# Mutating a minibinder against a GA module-containing protein

The target is a bacterial GA module-containing protein: EITAAINKVTQAKNDLNGNTNLATAKQNVQHAIDQLPNLNQAQRDEYRKQITNATIVPNVNAIQQASPTLNDALPQFKQGIAN

The starting minibinder: SLTAKAKFEIKDGKRYATGTLTLEDGTTLTRTMELPSPARFNKLKNDPFVALVFVKMFLRSVFPDEILDTSKVSITIEMPPN

The two are predicted to dock like this:
Amino acid sequence: EITAAINKVTQAKNDLNGNTNLATAKQNVQHAIDQLPNLNQAQRDEYRKQITNATIVPNVNAIQQASPTLNDALPQFKQGIAN
Amino acid sequence: SLTAKAKFEIKDGKRYATGTLTLEDGTTLTRTMELPSPARFNKLKNDPFVALVFVKMFLRSVFPDEILDTSKVSITIEMPPN
Repeated sequence: EITAAINKVTQAKNDLNGNTNLATAKQNVQHAIDQLPNLNQAQRDEYRKQITNATIVPNVNAIQQASPTLNDALPQFKQGIAN
Repeated sequence: SLTAKAKFEIKDGKRYATGTLTLEDGTTLTRTMELPSPARFNKLKNDPFVALVFVKMFLRSVFPDEILDTSKVSITIEMPPN
């Protein structure tokens, strides 16, 4: 909880401070997305493209916040029943 | 270029994203995915950056043969009321 609050404050500060913090955010989000179990290669390539093209830390963090939503929905969608 | 719409809905207590893709000849394709997490759905409603990122990935996931590059698609996002 304290660590999560510190990370949130750090992200806001990093948005103000520029590109070095962007590169770190990209690495962290890429690592987290690589661990998601349900994405196929095309979906992973789309995430990598969005991470590469992101120009500010909030957009990188949005990728991390969006990808579990898709990952969690995919098993049911792939079965064609839970769409 | 292609035109796509992502509509987020709540129906019978469940959350859905419905993608509609309009091809150049006017043909429309529709695919629906249930979104199981209420908290993550609320995040999409309340954060346009997260919503756009999700929609690009969602559309590529449900139209994998038609959308190869989301930067070439004109995207509209429709959120549910309330």

All structures and binding outcomes here are computed, not measured.

## Helix 2 and strand 3 of the binder

The first candidate combines Glu34→Phe and Phe54→Ile. Glu34, on strand 3, only grazes the target's Ala73 and Gln76, while Phe54, on helix 2, rests on its Thr69 and Leu70. The pair is predicted to be severely damaging, and no reliable complex emerges. Losing the ring at 54 may leave a gap, but either mutation could be responsible.

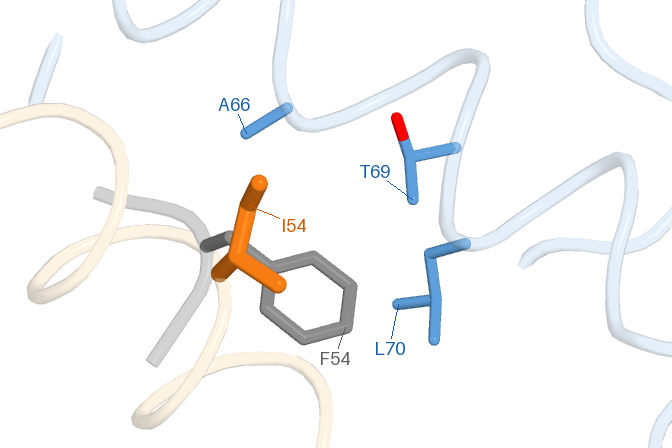
Phe54→Ile, with the old side chain in gray, the new one in orange and target residues Ala66, Thr69 and Leu70 in blue. Throughout, dashed lines are the polar contacts of just the one model drawn; the discussion ignores those that don't recur across predictions.

Next comes Met57→Ala, shortening a helix 2 side chain that lies against the target's Glu46, Tyr47 and Gln50. This is predicted to be advantageous and becomes the best design so far. Ala57 keeps only the Tyr47 contact. Elsewhere, the binder's Phe49 gains a contact with target Ala62, and its Arg60 loses a salt bridge to Glu46. A small side chain may let the helix settle more comfortably.

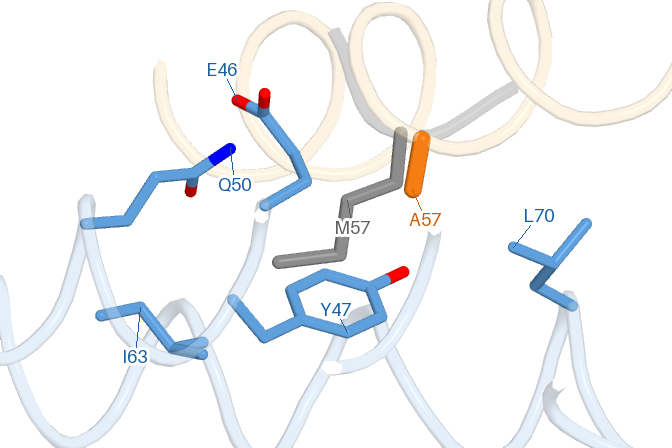
Met57→Ala among target residues Glu46, Tyr47, Gln50, Ile63 and Leu70.

Phe54→His and Phe58→Ile replace two helix 2 rings, one covering the target's Thr69 and Leu70, the other just reaching Leu70. Together they are predicted to be highly damaging, with no dependable binding mode. Histidine may be too polar for this patch, although Phe58 could also matter by supporting the binder's fold.

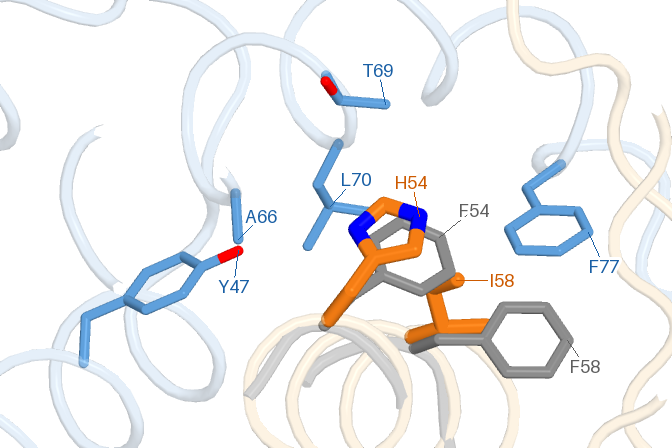
Phe54→His and Phe58→Ile, with target residues Tyr47, Ala66, Thr69, Leu70 and Phe77.

Ala57→Lys changes the methyl group facing target Tyr47 into a long, charged chain. The predicted effect is very damaging, and the binder cannot be placed with confidence. The similarly long methionine was accommodated, so burying a charge is a likelier problem than length alone.

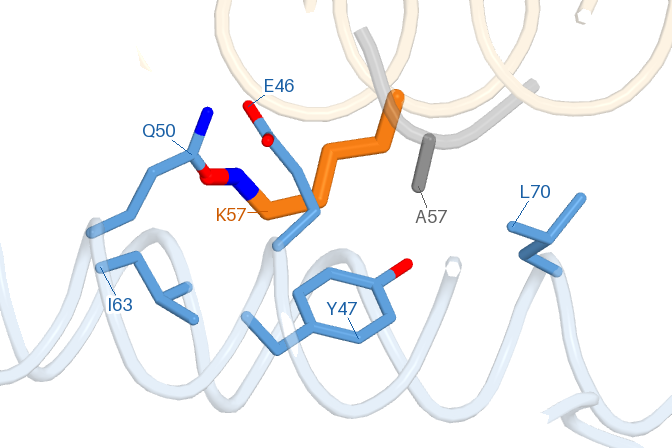
Ala57→Lys beside target residues Glu46, Tyr47, Gln50, Ile63 and Leu70.

## Helix 1 and the end of helix 2

On helix 1, Lys43→Ala removes a side chain that hydrogen-bonds to the target's Gln65. It is predicted to be tolerated, with no real gain, so Lys43 stays. Alanine makes no consistent contact, suggesting that the bond adds little, as is common where water competes for polar groups.

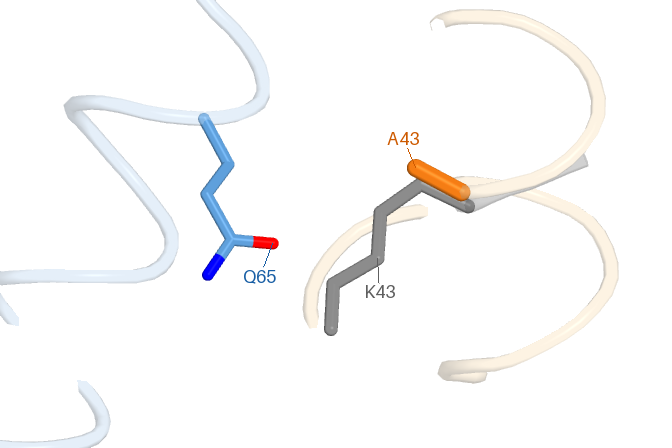
Lys43→Ala next to target Gln65.

Arg60, late in helix 2, now leans on target Ala42. Arg60→Leu is predicted to be advantageous and joins Ala57 in the best design so far. Leu60 sits against target Glu46, plausibly on the nonpolar stem of that side chain. The arginine had already lost its salt bridge, so a compact, helix-friendly hydrophobe may make better use of the spot.

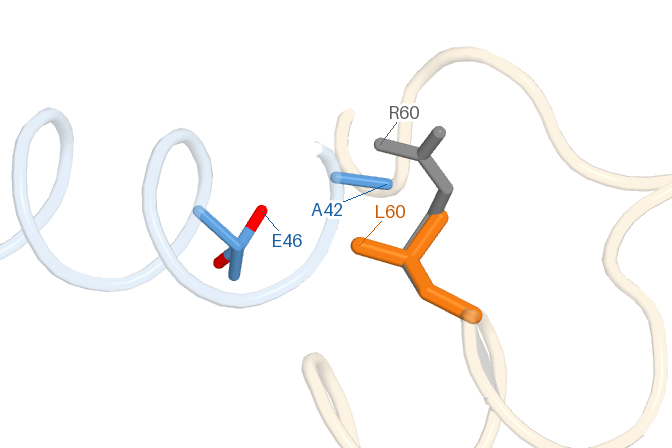
Arg60→Leu with target residues Ala42 and Glu46.

## Along helix 2 and the neighboring loop

Ala57→Leu enlarges the residue touching target Tyr47 while keeping it nonpolar. The candidate is predicted to be strongly damaging. Leu57 instead meets the target's Gln43, Glu46 and Ser67, with a backbone hydrogen bond to Gln43. The binder's Leu60 also reaches Gln43, and its Val53 loses Tyr47. Branched leucine probably displaces the helix where flexible methionine could adapt and alanine simply fits.

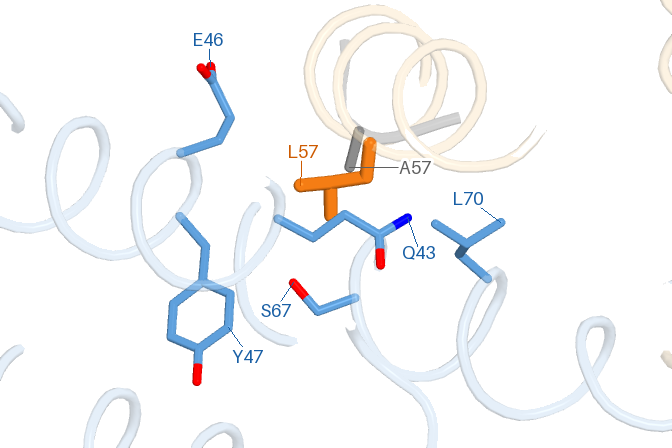
Ala57→Leu among target residues Gln43, Glu46, Tyr47, Ser67 and Leu70.

Val53→Ser comes with the reversion Leu60→Arg. Val53 nestles among the target's Tyr47, Gln50, Ile63 and Ala66, and Leu60 rests on Glu46. This combination is predicted to be damaging. Ser53 hydrogen-bonds to Gln50 and still touches Ile63, but gives up Tyr47 and Ala66, while Arg60 contacts Ala42 and Glu46. The binder also loses its Glu34 bond to Gln76 and its Phe49 contacts with Asn59 and Ala62. Serine may underfill the site, but the reversion could explain the decline by itself.

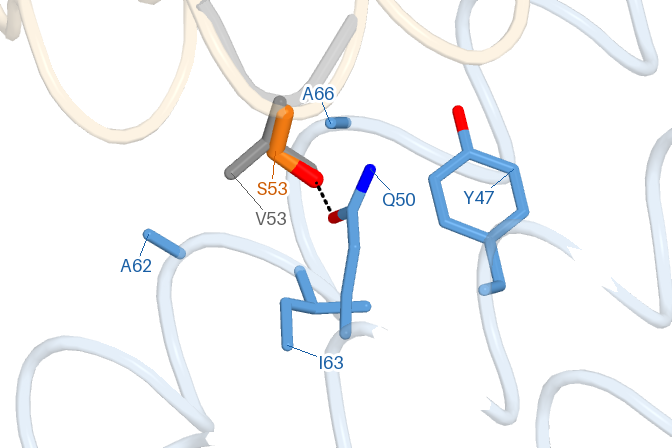
Val53→Ser with target residues Tyr47, Gln50, Ala62, Ile63 and Ala66.

Leu35→Tyr alters a loop residue that brushes target Ala73, and Phe49→Ile a helix 2 ring lying on target Asn59 and Ala62. The prediction for the pair is heavily damaging. Tyr35 reaches the target's Thr69, Ile49 hardly meets its partners, and the binder's Val53 picks up Ala62. Crowding in the loop or thinner packing at 49 could be the cause.

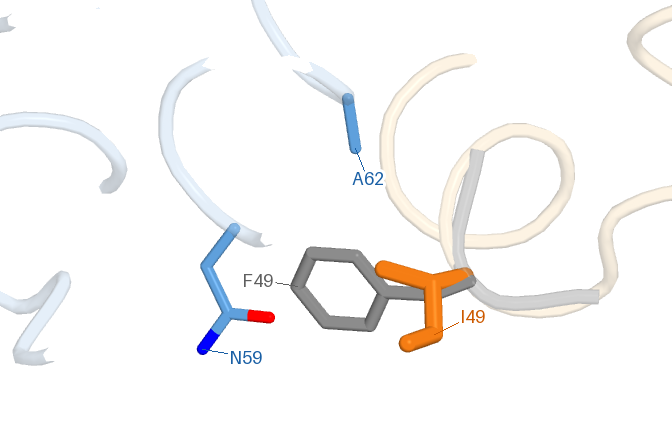
Phe49→Ile facing target residues Asn59 and Ala62.

## Strand 3 and helix 1

In the best design so far, Glu34 hydrogen-bonds to target Gln76. Glu34→Asn is predicted to be tolerated, without improving on it, and is not kept. The shorter asparagine only skims Ala73 and Gln76, so this bond also looks dispensable.

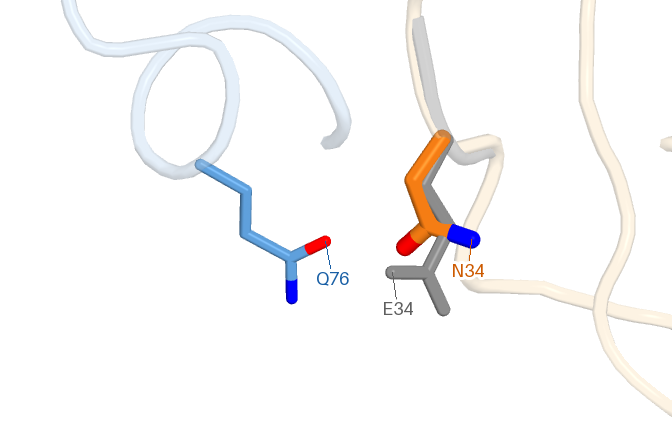
Glu34→Asn near target Gln76.

Arg40→Lys changes a helix 1 residue that lies across the target's Pro68 and Thr69 and forms a salt bridge with its Asp72. The swap is predicted to be tolerated, making little difference, and Arg40 remains. Lysine preserves all these interactions, which probably explains the tie.

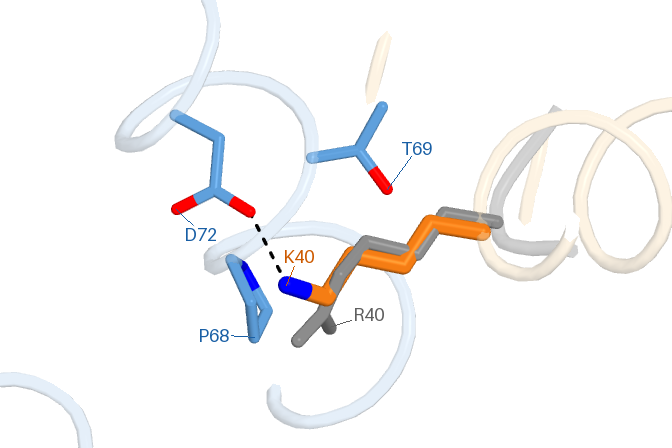
Arg40→Lys with target residues Pro68, Thr69 and Asp72.

Glu34→Met and Arg40→Glu together replace the binder's partners for the Gln76 hydrogen bond and the Asp72 salt bridge. The pair is predicted to be advantageous, and both enter the best design so far. Met34 makes only glancing contact with target Ala73 and Gln76. Glu40 still covers Pro68 and Thr69, despite bringing a like charge near Asp72, and the binder's Leu35 now meets Thr69. These contacts do not readily explain the gain, and neither mutation can be credited alone.

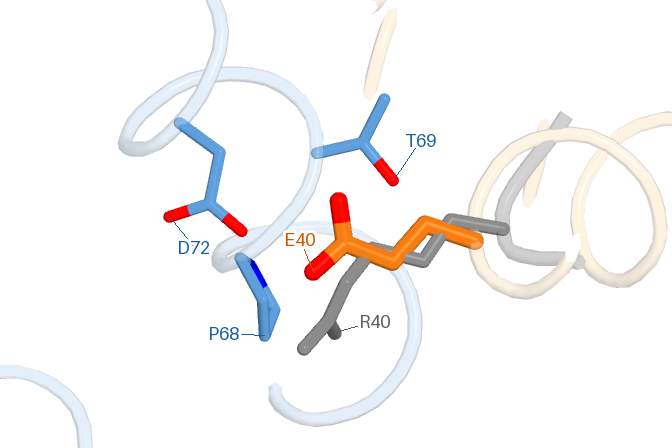
Arg40→Glu with target residues Pro68, Thr69 and Asp72.

## The binding face of helix 2

Lys56→Arg keeps the charge on a residue resting against target Glu46. It is predicted to be tolerated but brings no advantage, so Lys56 stays. Arg56 makes only light contact with Glu46 and Gln50, suggesting that close packing here matters little.

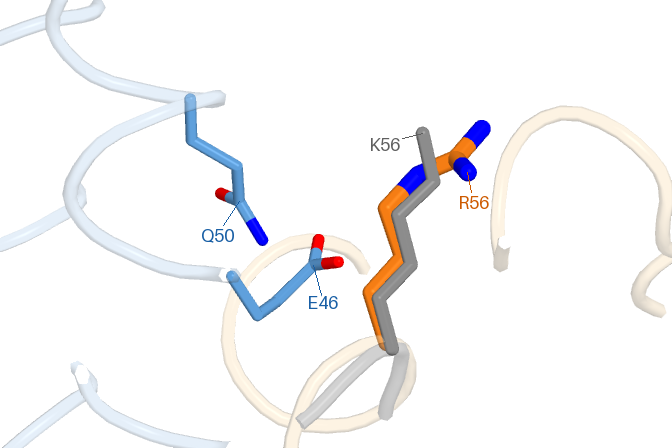
Lys56→Arg near target residues Glu46 and Gln50.

With Phe49→Glu, an acid replaces the ring on target Asn59 and Ala62. This too is predicted to be tolerated, leaving the best design so far unchanged. Glu49 hydrogen-bonds to Asn59 and still lies on Ala62, perhaps making up for the ring. Position 49 apparently need not be aromatic, which casts some suspicion on Tyr35 in the earlier pair, though Ile49 was never tested alone.

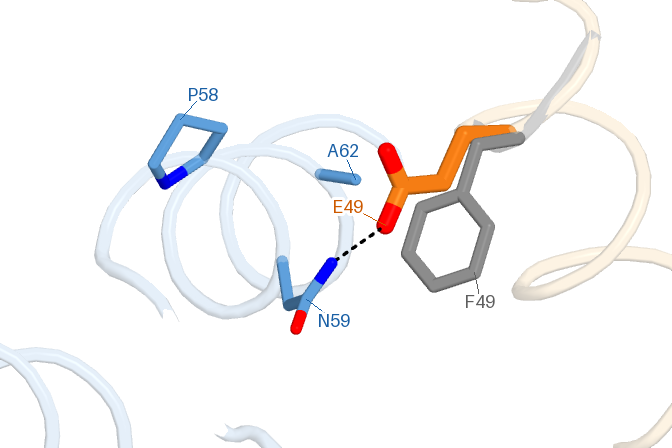
Phe49→Glu with target residues Pro58, Asn59 and Ala62.

Phe54→Glu makes the same exchange over the target's Thr69 and Leu70. Here it is predicted to be severely damaging. Glu54 touches Ala66 instead, and the binder's Glu40 leaves Pro68, Thr69 and Asp72. New contacts from binder Phe49, Ala57 and Leu60 to target Ile63, Gln43 and Ala42, respectively, suggest that the binder shifts. This single mutation points to a need for a large nonpolar group at 54, consistent with the isoleucine and histidine candidates.

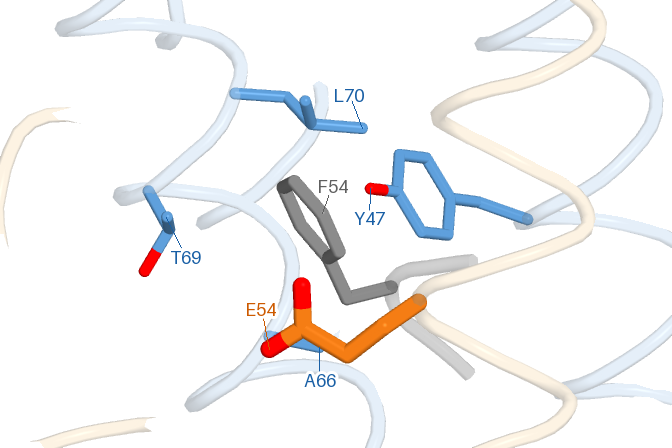
Phe54→Glu among target residues Tyr47, Ala66, Thr69 and Leu70.

Val53→Lys and Ser61→Asp put charges where valine sits among the target's Tyr47, Gln50, Ile63 and Ala66 and serine hydrogen-bonds to its Gln43. The result is predicted to be very damaging, and no credible complex forms. Lysine probably suits that snug, largely nonpolar site poorly, but Asp61 may contribute too.

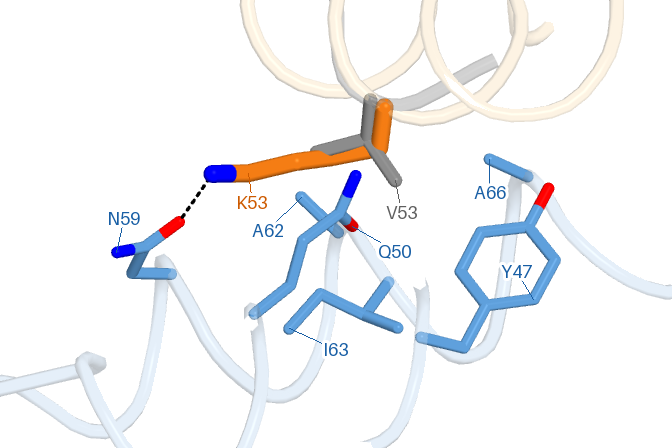
Val53→Lys with target residues Tyr47, Gln50, Asn59, Ala62, Ile63 and Ala66.

## The whole interface

The best design overall carries Glu34→Met, Arg40→Glu, Met57→Ala and Arg60→Leu. It has a confidently modelled interface and is predicted to bind far better than the start.

Its sequence: SLTAKAKFEIKDGKRYATGTLTLEDGTTLTRTMMLPSPAEFNKLKNDPFVALVFVKAFLLSVFPDEILDTSKVSITIEMPPN

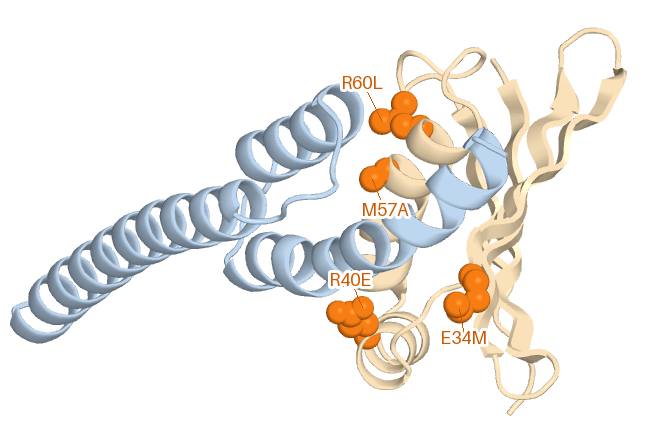
The final complex, with the target in pale blue, the binder in pale orange and side chains that differ from the start as orange spheres.

The predictions favor a closely fitting, mostly nonpolar helix 2 laid against the target's helices. That means a large hydrophobic ring at binder position 54 over target Thr69 and Leu70, alanine at 57 against Tyr47, and leucine at 60 on Glu46. Valine at 53, between Tyr47, Gln50, Ile63 and Ala66, also looks worth keeping, though it was only changed in pairs.

The binder's Met33, Pro36, Val50 and Val62 extend the packing, while its Asp69 and Thr70 make polar contacts with target Lys49 and Glu46. None of these was varied, so their importance is untested.

There is more freedom at binder positions 34, 40, 43, 49 and 56, and the hydrogen bonds to target Gln65 and Gln76 and the salt bridge to Asp72 appear optional. What the predictions argue against is charge at 54 or 57, branched bulk at 57, and probably polar residues at 53.